# Substitutions in a minibinder against an HD-GYP domain-containing protein

The target was an HD-GYP domain-containing protein from unclassified Bdellovibrionales.

Target sequence: MNWEQIPEWAQAVAHSLLKALKQRDAYTYGHSLRVAHHSQLLGEAAGLNAFDQRCVEFASLFHDLGKIGIPDSVLLKPARLDAYEEAIIRAHPIKSEDILGPLAHIPIFASALPGIRHHHERIDGGGYPDGLIGEDIPLASRIILISDTFDAMTTTRPYRAGLPFERAYKELVQFAGTQFDFQLVKLFIRAHPTWKQMENEHVEEAVFGDLQRVA

Starting binder sequence: RKERLEQLLELFIEVYNVEEAENGEPVDLTFDSLKNWSDDDFDEFIESYSEYFDDDSEDLIEEFKEFFKEEKQ

In silico complex, binder last:
Amino acid sequence: MNWEQIPEWAQAVAHSLLKALKQRDAYTYGHSLRVAHHSQLLGEAAGLNAFDQRCVEFASLFHDLGKIGIPDSVLLKPARLDAYEEAIIRAHPIKSEDILGPLAHIPIFASALPGIRHHHERIDGGGYPDGLIGEDIPLASRIILISDTFDAMTTTRPYRAGLPFERAYKELVQFAGTQFDFQLVKLFIRAHPTWKQMENEHVEEAVFGDLQRVA
Amino acid sequence: RKERLEQLLELFIEVYNVEEAENGEPVDLTFDSLKNWSDDDFDEFIESYSEYFDDDSEDLIEEFKEFFKEEKQ
């Protein structure tokens, strides 16, 4: 039974964890919401059923939750990270998985955890934490990496303007088949122009509505 | 290398379709649609994305143009 309504107490816990992330870093919170929305839509374009779309959405929503446990000296550093600092920040997928572990008896969260753990794996095996290659990488993780990277390129920050969408598409193309799943890049570029661009508040309403729904 | 070039061309066609739709001139080109283009149109398309091709790509691109000419009926 994988598509039951999430218990109200678990919805409250999940919501509280996301609000804690927001207090830690408002950019990461907004980013997580947008990535969840885009990843669900990319999953739909890829032909995923409703349950698997929800699993991708939940994995996306929580993919960066483990950044709560990354020291400010690394997370907020205004310069290039050294190898030691890089190793610290590369732990965030595992930390995200660990934080959600107590919810893993609930089927939707259990099904979402592989997507969270592996969302920085690269098709070529050069990613982390496990160095998975190609289709050994969970499909949810391959979807999240594209949405994650696109949002990071296109979202305006206080000290850097986001790239135009056309430029970001070309960057995805450049690394398709090495960093990104080739077919998912193709689907993303084809589908993304058809997706409604929403303010973060509206994205939040859509995503949290999905947490309450039975598929 | 030829497979990689084909992958890049396939994806840049998707980008081209998005860009033309943004300009108010929606098209639905496919990889096969390129065989109907003149050499000049094809060269112009490739030039728009030239920074994403490596040094060896122009020889392979010329091979693709010859291949598409052979496929015309």
């Amino acid at each position: 039974m994988n598509w039951e309504q999430i218990p109200e107490w678990a919805q409250a816990v999940a919501h509280s964890l996301l609000k804690a992330l927001k207090q830690r870093d408002a950019y990461t919170y907004g980013h997580s919401l947008r990535v969840a929305h885009h990843s669900q839509l990319l999953g739909e374009a890829a032909g995923l059923n409703a349950f698997d779309q929800r699993c991708v959405e939940f994995a996306s929503l929580f993919h960066d939750l483990g950044k709560i446990g990354i020291p400010d000296s690394v997370l907020l550093k205004p310069a290039r990270l050294d190898a030691y600092e890089e190793a610290i920040i590369r732990a965030h997928p595992i930390k995200s998985e660990d934080i959600l572990g107590p919810l893993a008896h609930i089927p939707i969260f259990a099904s979402a955890l592989p997507g969270i753990r592996h969302h920085h794996e690269r098709i070529d095996g050069g990613g982390y934490p496990d160095g998975l290659i190609g289709e050994d990488i969970p499909l949810a993780s391959r979807i999240i990496l594209i949405s994650d990277t696109f949002d990071a390129m296109t979202t305006t920050r206080p000290y850097r303007a986001g790239l135009p969408f056309e430029r970001a598409y070309k960057e995805l193309v450049q690394f398709a088949g090495t960093q990104f799943d080739f077919q998912l890049v193709k689907l993303f570029i084809r589908a993304h122009p058809t997706w409604k661009q929403m303010e973060n508040e509206h994205v939040e309403e859509a995503v949290f509505g999905d947490l309450q729904r039975v598929a | 290398r030829k497979e990689r070039l084909e992958q890049l061309l396939e994806l840049f066609i998707e980008v081209y379709n998005v860009e033309e739709a943004e300009n108010g001139e929606p098209v639905d080109l496919t990889f096969d649609s390129l065989k109907n283009w003149s050499d000049d149109d094809f060269d112009e398309f490739i030039e728009s994305y030239s920074e994403y091709f490596d040094d060896d790509s122009e020889d392979l691109i010329e091979e693709f143009k010859e291949f598409f000419k052979e496929e015309k009926q």

All structures and binding effects reported here were computed, and none was measured.

## Design 1: R4L, E10Q, F12N, E22S

This variant was predicted to bind less tightly than the starting design, which remained the reference. No reliable pose emerged. In the binder's first helix, R4 had hydrogen-bonded to the backbone of target Q174 and A176, E10 had formed a salt bridge with K186, and F12 had rested against K170 and V173. Losing these interactions may have outweighed any relief from removing E22, which lay near the like-charged target E166.

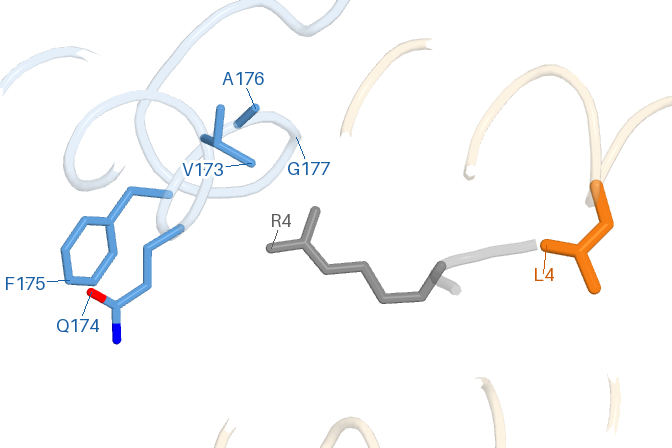
R4L, overlaid on the earlier pose near target V173 to G177, with the old side chain gray, the new one orange and target residues blue. The close-ups each come from a single predicted structure, whose polar contacts are dashed; only those that persist from model to model count as bonds in the text.

## Design 2: S33D, S50A, F53M

When these substitutions were introduced, predicted binding improved, and the variant became the reference. In the binder's third helix, F53 had made no lasting target contact, whereas M53 lay against target Q174. The flexible methionine may have reached this surface more easily than a rigid ring, although its effect was not isolated. Positions 33 and 50 stayed out of contact, while binder R4 lost its hydrogen bonds and L8 left target V173.

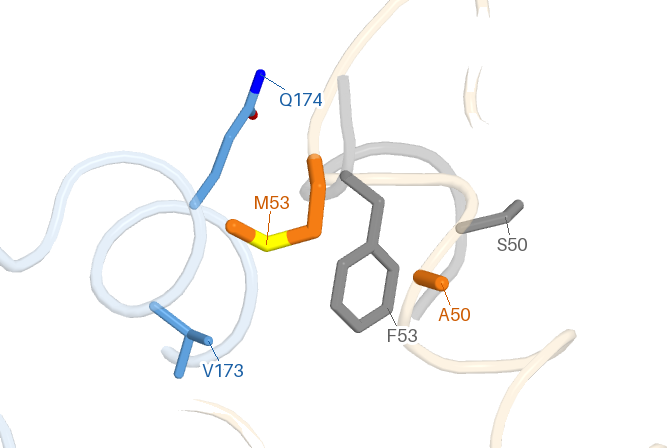
F53M and S50A near target V173 and Q174, with the old binder overlaid on the new pose.

## Design 3: L8F, L11Y, V15A

These substitutions probably left the binder binding far less tightly, and were not retained. The complex could not be modelled with confidence. In the reference, binder L11 sat among target V173, F182, V185 and K186, V15 touched K170 and I189, and L8 only grazed F182. Larger rings may have crowded this mostly hydrophobic patch, while alanine would reach less of it.

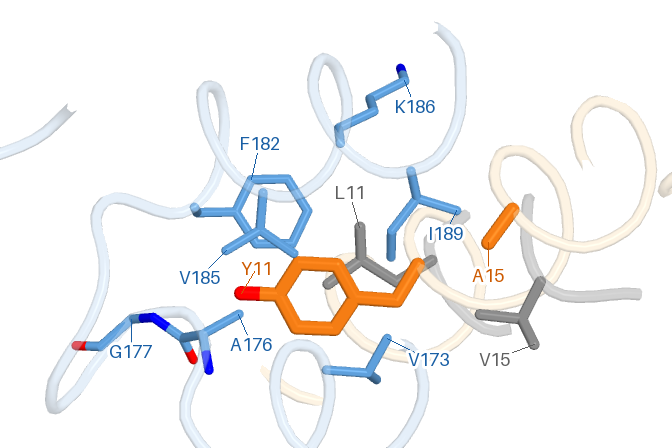
L11Y and V15A, overlaid on the earlier pose near target V173, F182, V185, K186 and I189.

## Design 4: E19R, Y52F

The predicted effect of this pair, judged against the reference, was a large improvement, and both substitutions were carried forward. Binder E19 had paired with target K170 but also lay against the acidic E166; R19 instead formed a salt bridge with E166. Binder Y52 had touched K170 and made a backbone hydrogen bond with Q174, whereas F52 nestled among E166, Y169, K170 and V173.

Without a hydroxyl to satisfy, the ring could plausibly be buried more easily, although the charge reversal may have mattered as much. Binder E14 also gained contact with target I189, while F12, V15 and V18 each gave up some packing.

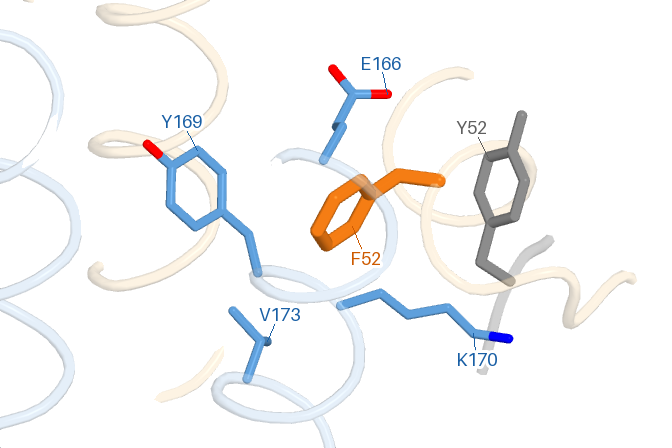
Y52F among target E166, Y169, K170 and V173, with the old binder overlaid on the new pose.

## Design 5: D32E, D39E, F52V, E71L

Once these substitutions were introduced, the design became a much weaker binder in the prediction, and the reference stood. Binder V52 touched only target K170, losing the ring's contacts with E166, Y169 and V173. The other positions were out of contact before and after, so the likeliest cause was that valine was too short to fill the site.

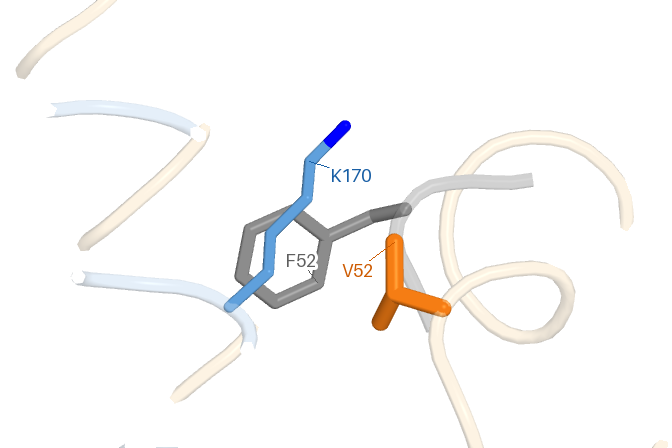
F52V beside target K170, with the old binder overlaid on the new pose.

## Design 6: L11E, F52Y, M53P

For this variant, the interface was predicted to bind far worse, and the reference was kept. No dependable pose was found. L11E would put a charge against hydrophobic target residues, and F52Y restored the hydroxyl. Binder M53 had covered target V173 and Q174, and proline there could also distort the helix. Any of these might have contributed.

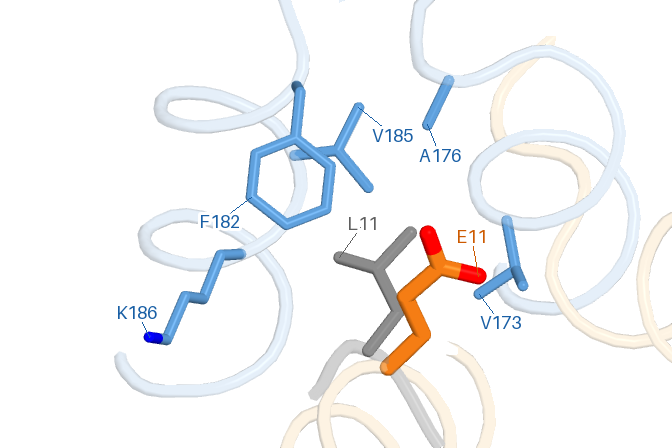
L11E, overlaid on the earlier pose near target V173, A176, F182, V185 and K186.

## Design 7: D32E, N36D, E71L

This variant was predicted to bind more tightly than the reference and replaced it. None of the substituted residues held a target contact before or after, so any effect was presumably indirect. Elsewhere, target R167 gained a salt bridge with binder D54 and a backbone hydrogen bond with F52, but also came near the like-charged R19. The presence of D32E and E71L here strengthened the case against F52V in design 5.

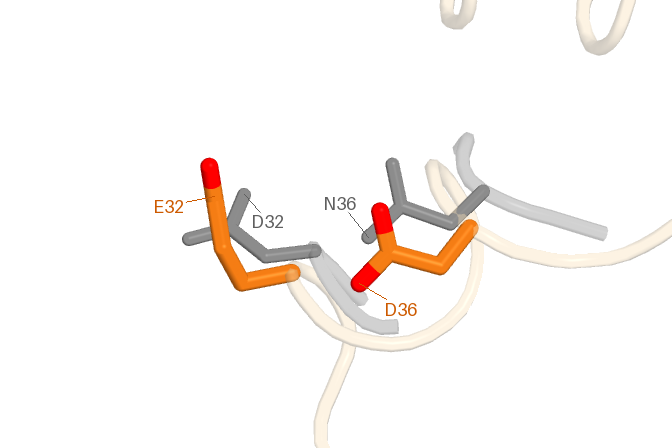
D32E and N36D, with no target residue close enough to be drawn.

## Design 8: E6K, P26D, D41E

With these substitutions, predicted binding held roughly steady, and the reference was unchanged. The positions, in the binder's first helix, a loop and the third helix respectively, made no persistent target contact in either form, consistent with their tolerating change.

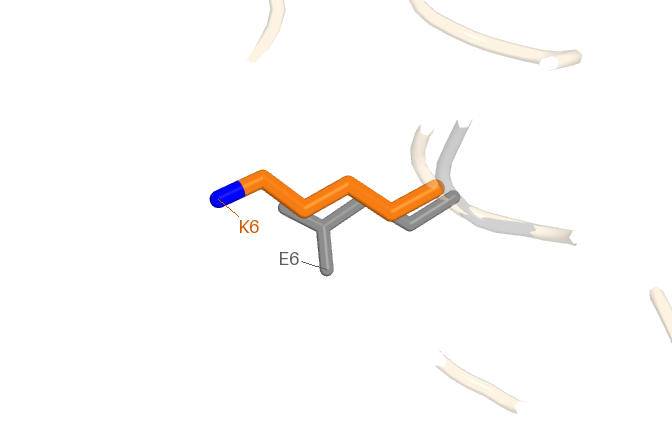
E6K, with no target residue near enough to be shown.

## Design 9: V15H, F52E, D54Y

This combination probably left the binder binding much less tightly, and it was dropped. Its pose was uncertain. Binder V15 had lain against target I189, a poor partner for the more polar histidine. F52E replaced a well-packed ring with an acid near target E166, and D54Y removed the loop carboxylate that had paired with R167.

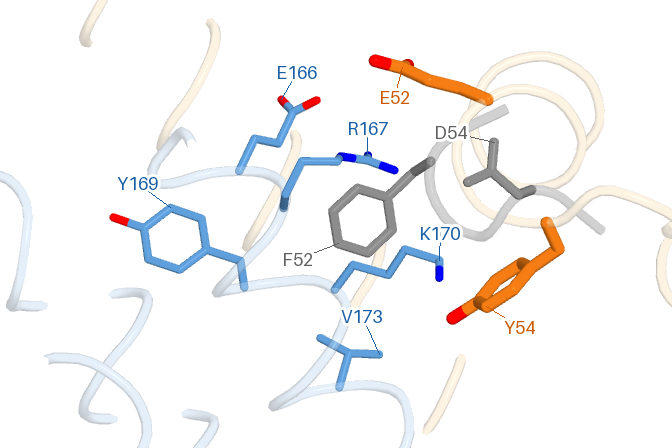
F52E and D54Y, overlaid on the earlier pose near target E166, R167, Y169, K170 and V173.

## Design 10: R19H, F52L, D54Q

The computed effect on binding was a large reduction, so the reference stayed. Binder H19 made a hydrogen bond to target E166 in place of the salt bridge. L52 lost steady contact altogether, suggesting that hydrophobicity alone could not replace the ring. The neutral Q54 only brushed R167 and K170, without the earlier ion pair. Binder M53 also moved from target Q174 to K170, and E22 approached the like-charged E166.

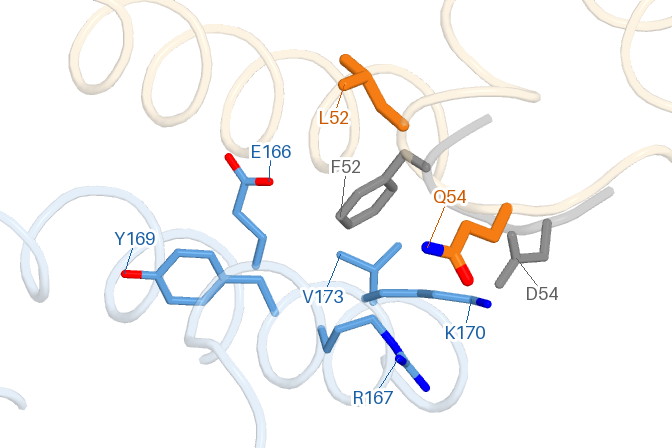
F52L and D54Q near target E166, R167, Y169, K170 and V173.

## Design 11: E14R, F52I, M53Q, D54E

With this set introduced, the design became a far weaker predicted binder and was not kept. No trustworthy pose was obtained. Binder E14 had formed a salt bridge with target R190 and lain against K186 and I189, so arginine there would face positive charges. The other substitutions removed the ring at 52, made 53 more polar and lengthened the acid at 54; their separate effects could not be resolved.

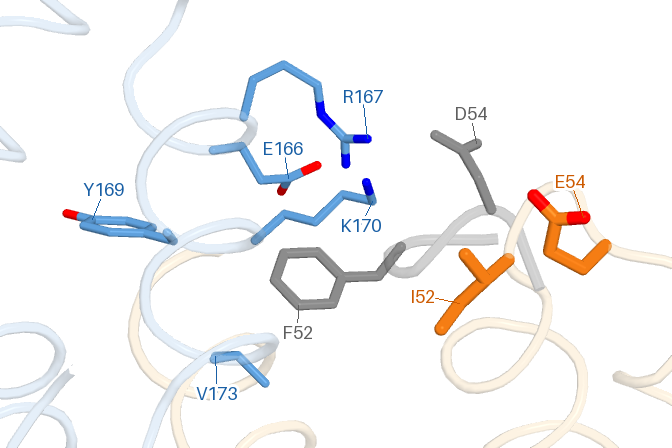
F52I and D54E, overlaid on the earlier pose near target E166, R167, Y169, K170 and V173.

## Design 12: R1S, E6K, E20K, F67I

For this variant, the modelled interface bound better, and it became the reference. The substituted residues had no stable target contacts before or after, and so offered no direct explanation. Elsewhere, binder R4 regained its hydrogen bond to the backbone of target Q174, and R19 was no longer close to R167, which may have eased repulsion.

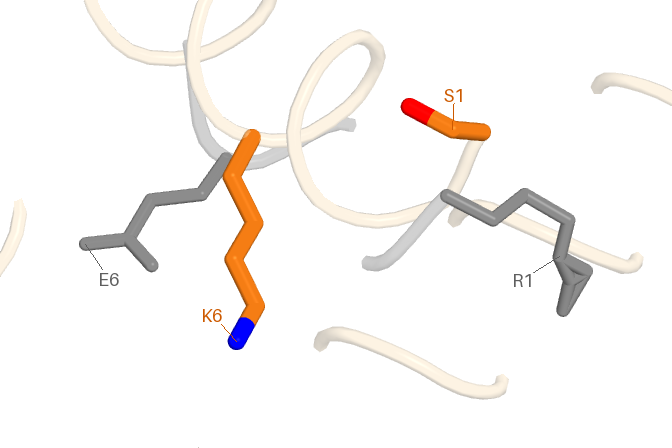
R1S and E6K, with no target residue close enough to be drawn.

## Design 13: E22N, L29I, E44D, F52V

This variant was predicted to bind far less tightly than the reference, which was retained. Binder V52 made only a backbone hydrogen bond with target K170, forfeiting the ring's packing much as in design 5. N22 barely reached E166, and positions 29 and 44 remained out of contact. Binder R4 and M53 both lost target Q174, which new contacts of V18 with Y169 and M53 with K170 apparently did not offset.

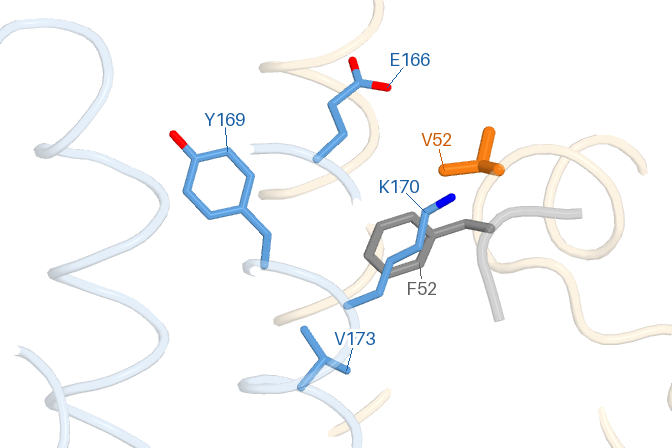
F52V near target E166, Y169, K170 and V173.

## Design 14: Q7H, L11A

When this pair was introduced, predicted binding declined, and neither substitution was carried forward. Binder H7 rested on target F182 as Q7 had, but A11 kept only V173, losing F182, V185 and K186. The shortened side chain probably left the patch underfilled, despite new packing of binder L8 against V173 and E10 against K186.

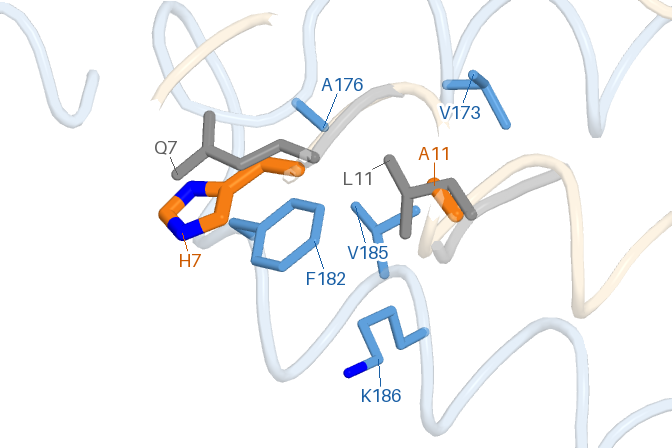
L11A and Q7H near target V173, A176, F182, V185 and K186.

## Design 15: E10N, L11R, V18T, R19E

These substitutions probably weakened binding greatly, and the reference was kept. The binder could not be placed reliably. E10N and R19E removed the charges that had paired with target K186 and E166, respectively. L11R brought a long, charged side chain to the hydrophobic patch, and V18T added polarity where valine had touched target P193.

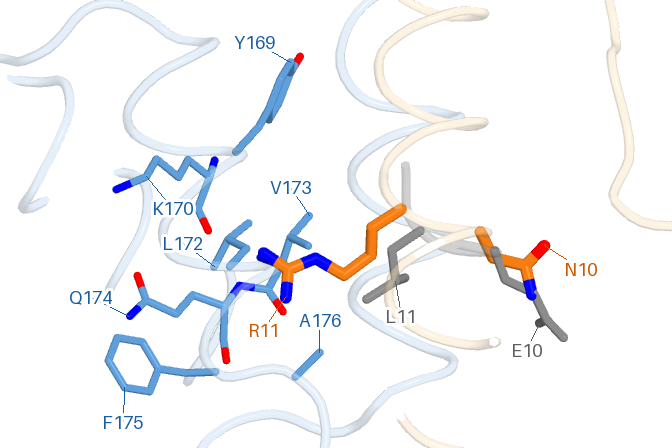
L11R and E10N, overlaid on the earlier pose near target Y169, K170 and L172 to A176.

## Design 16: Q7M, R19M, M53K

The predicted effect on binding was a large reduction, and the variant was set aside. Binder M7 still touched target F182, but M19 lay against E166 and Y169 without a salt bridge, and K53 lost V173 and Q174. The pose shifted: binder F12, V15 and F52 gained contacts around target R167 to K170, while E10 lost its salt bridge, L11 left V185 and E14 left K186. The changes at 19 and 53 were the likelier causes.

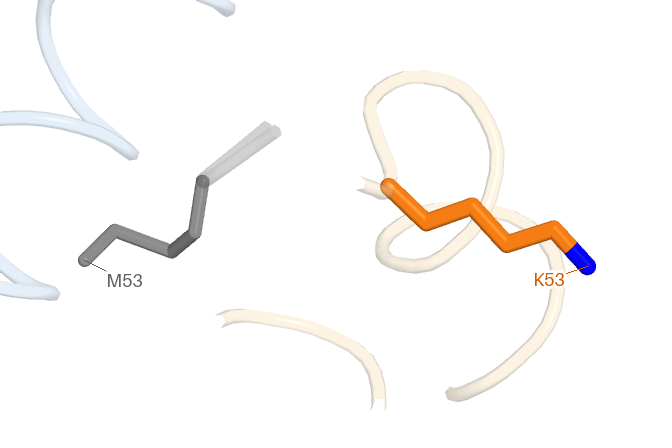
M53K, with the old binder overlaid on the new pose and no target residue close enough to be drawn.

## Final design and what the predictions favored

Design 12, which combined its own substitutions with those of designs 2, 4 and 7, was the best overall. It was predicted to bind far better than the starting design, with a confidently modelled interface.

Final binder sequence: SKERLKQLLELFIEVYNVRKAENGEPVDLTFEDLKDWSDDDFDEFIESYAEFMDDDSEDLIEEFKEIFKELKQ

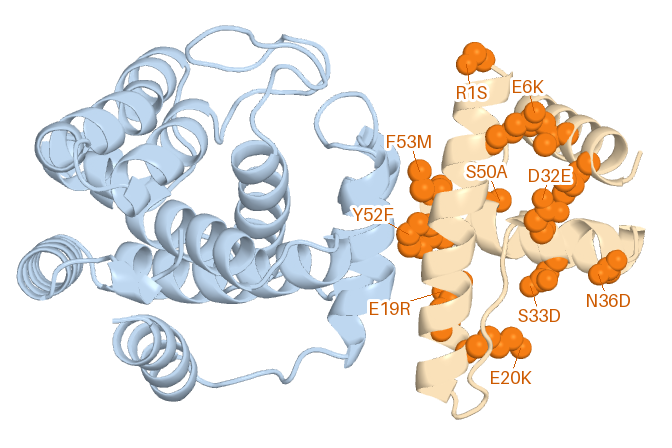
The final complex, with the target pale blue, the binder pale orange and side chains that differ from the start as orange spheres.

The predictions favored two hydrophobic anchors on the binder: leucine at 11, against target V173, F182, V185 and K186, and phenylalanine at 52, among E166, Y169, K170 and V173. Supporting packing came from binder Q7 on target F182, V15 on I189, V18 on P193, and M53 on V173 and Q174.

Around these anchors, the favored design had complementary charges: acids at binder 10 and 14 for target K186 and R190, arginine at 19 for E166, and aspartate at 54 for K170 (R167 in design 7). Binder R4 hydrogen-bonded to the backbone of target Q174 and A176.

The predictions argued against small, aromatic or charged residues at 11, aliphatic or acidic residues at 52, polar residues or proline at 53, and removal of the paired charges. Because substitutions were always made in groups, these preferences remained inferences, best supported at positions 11 and 52.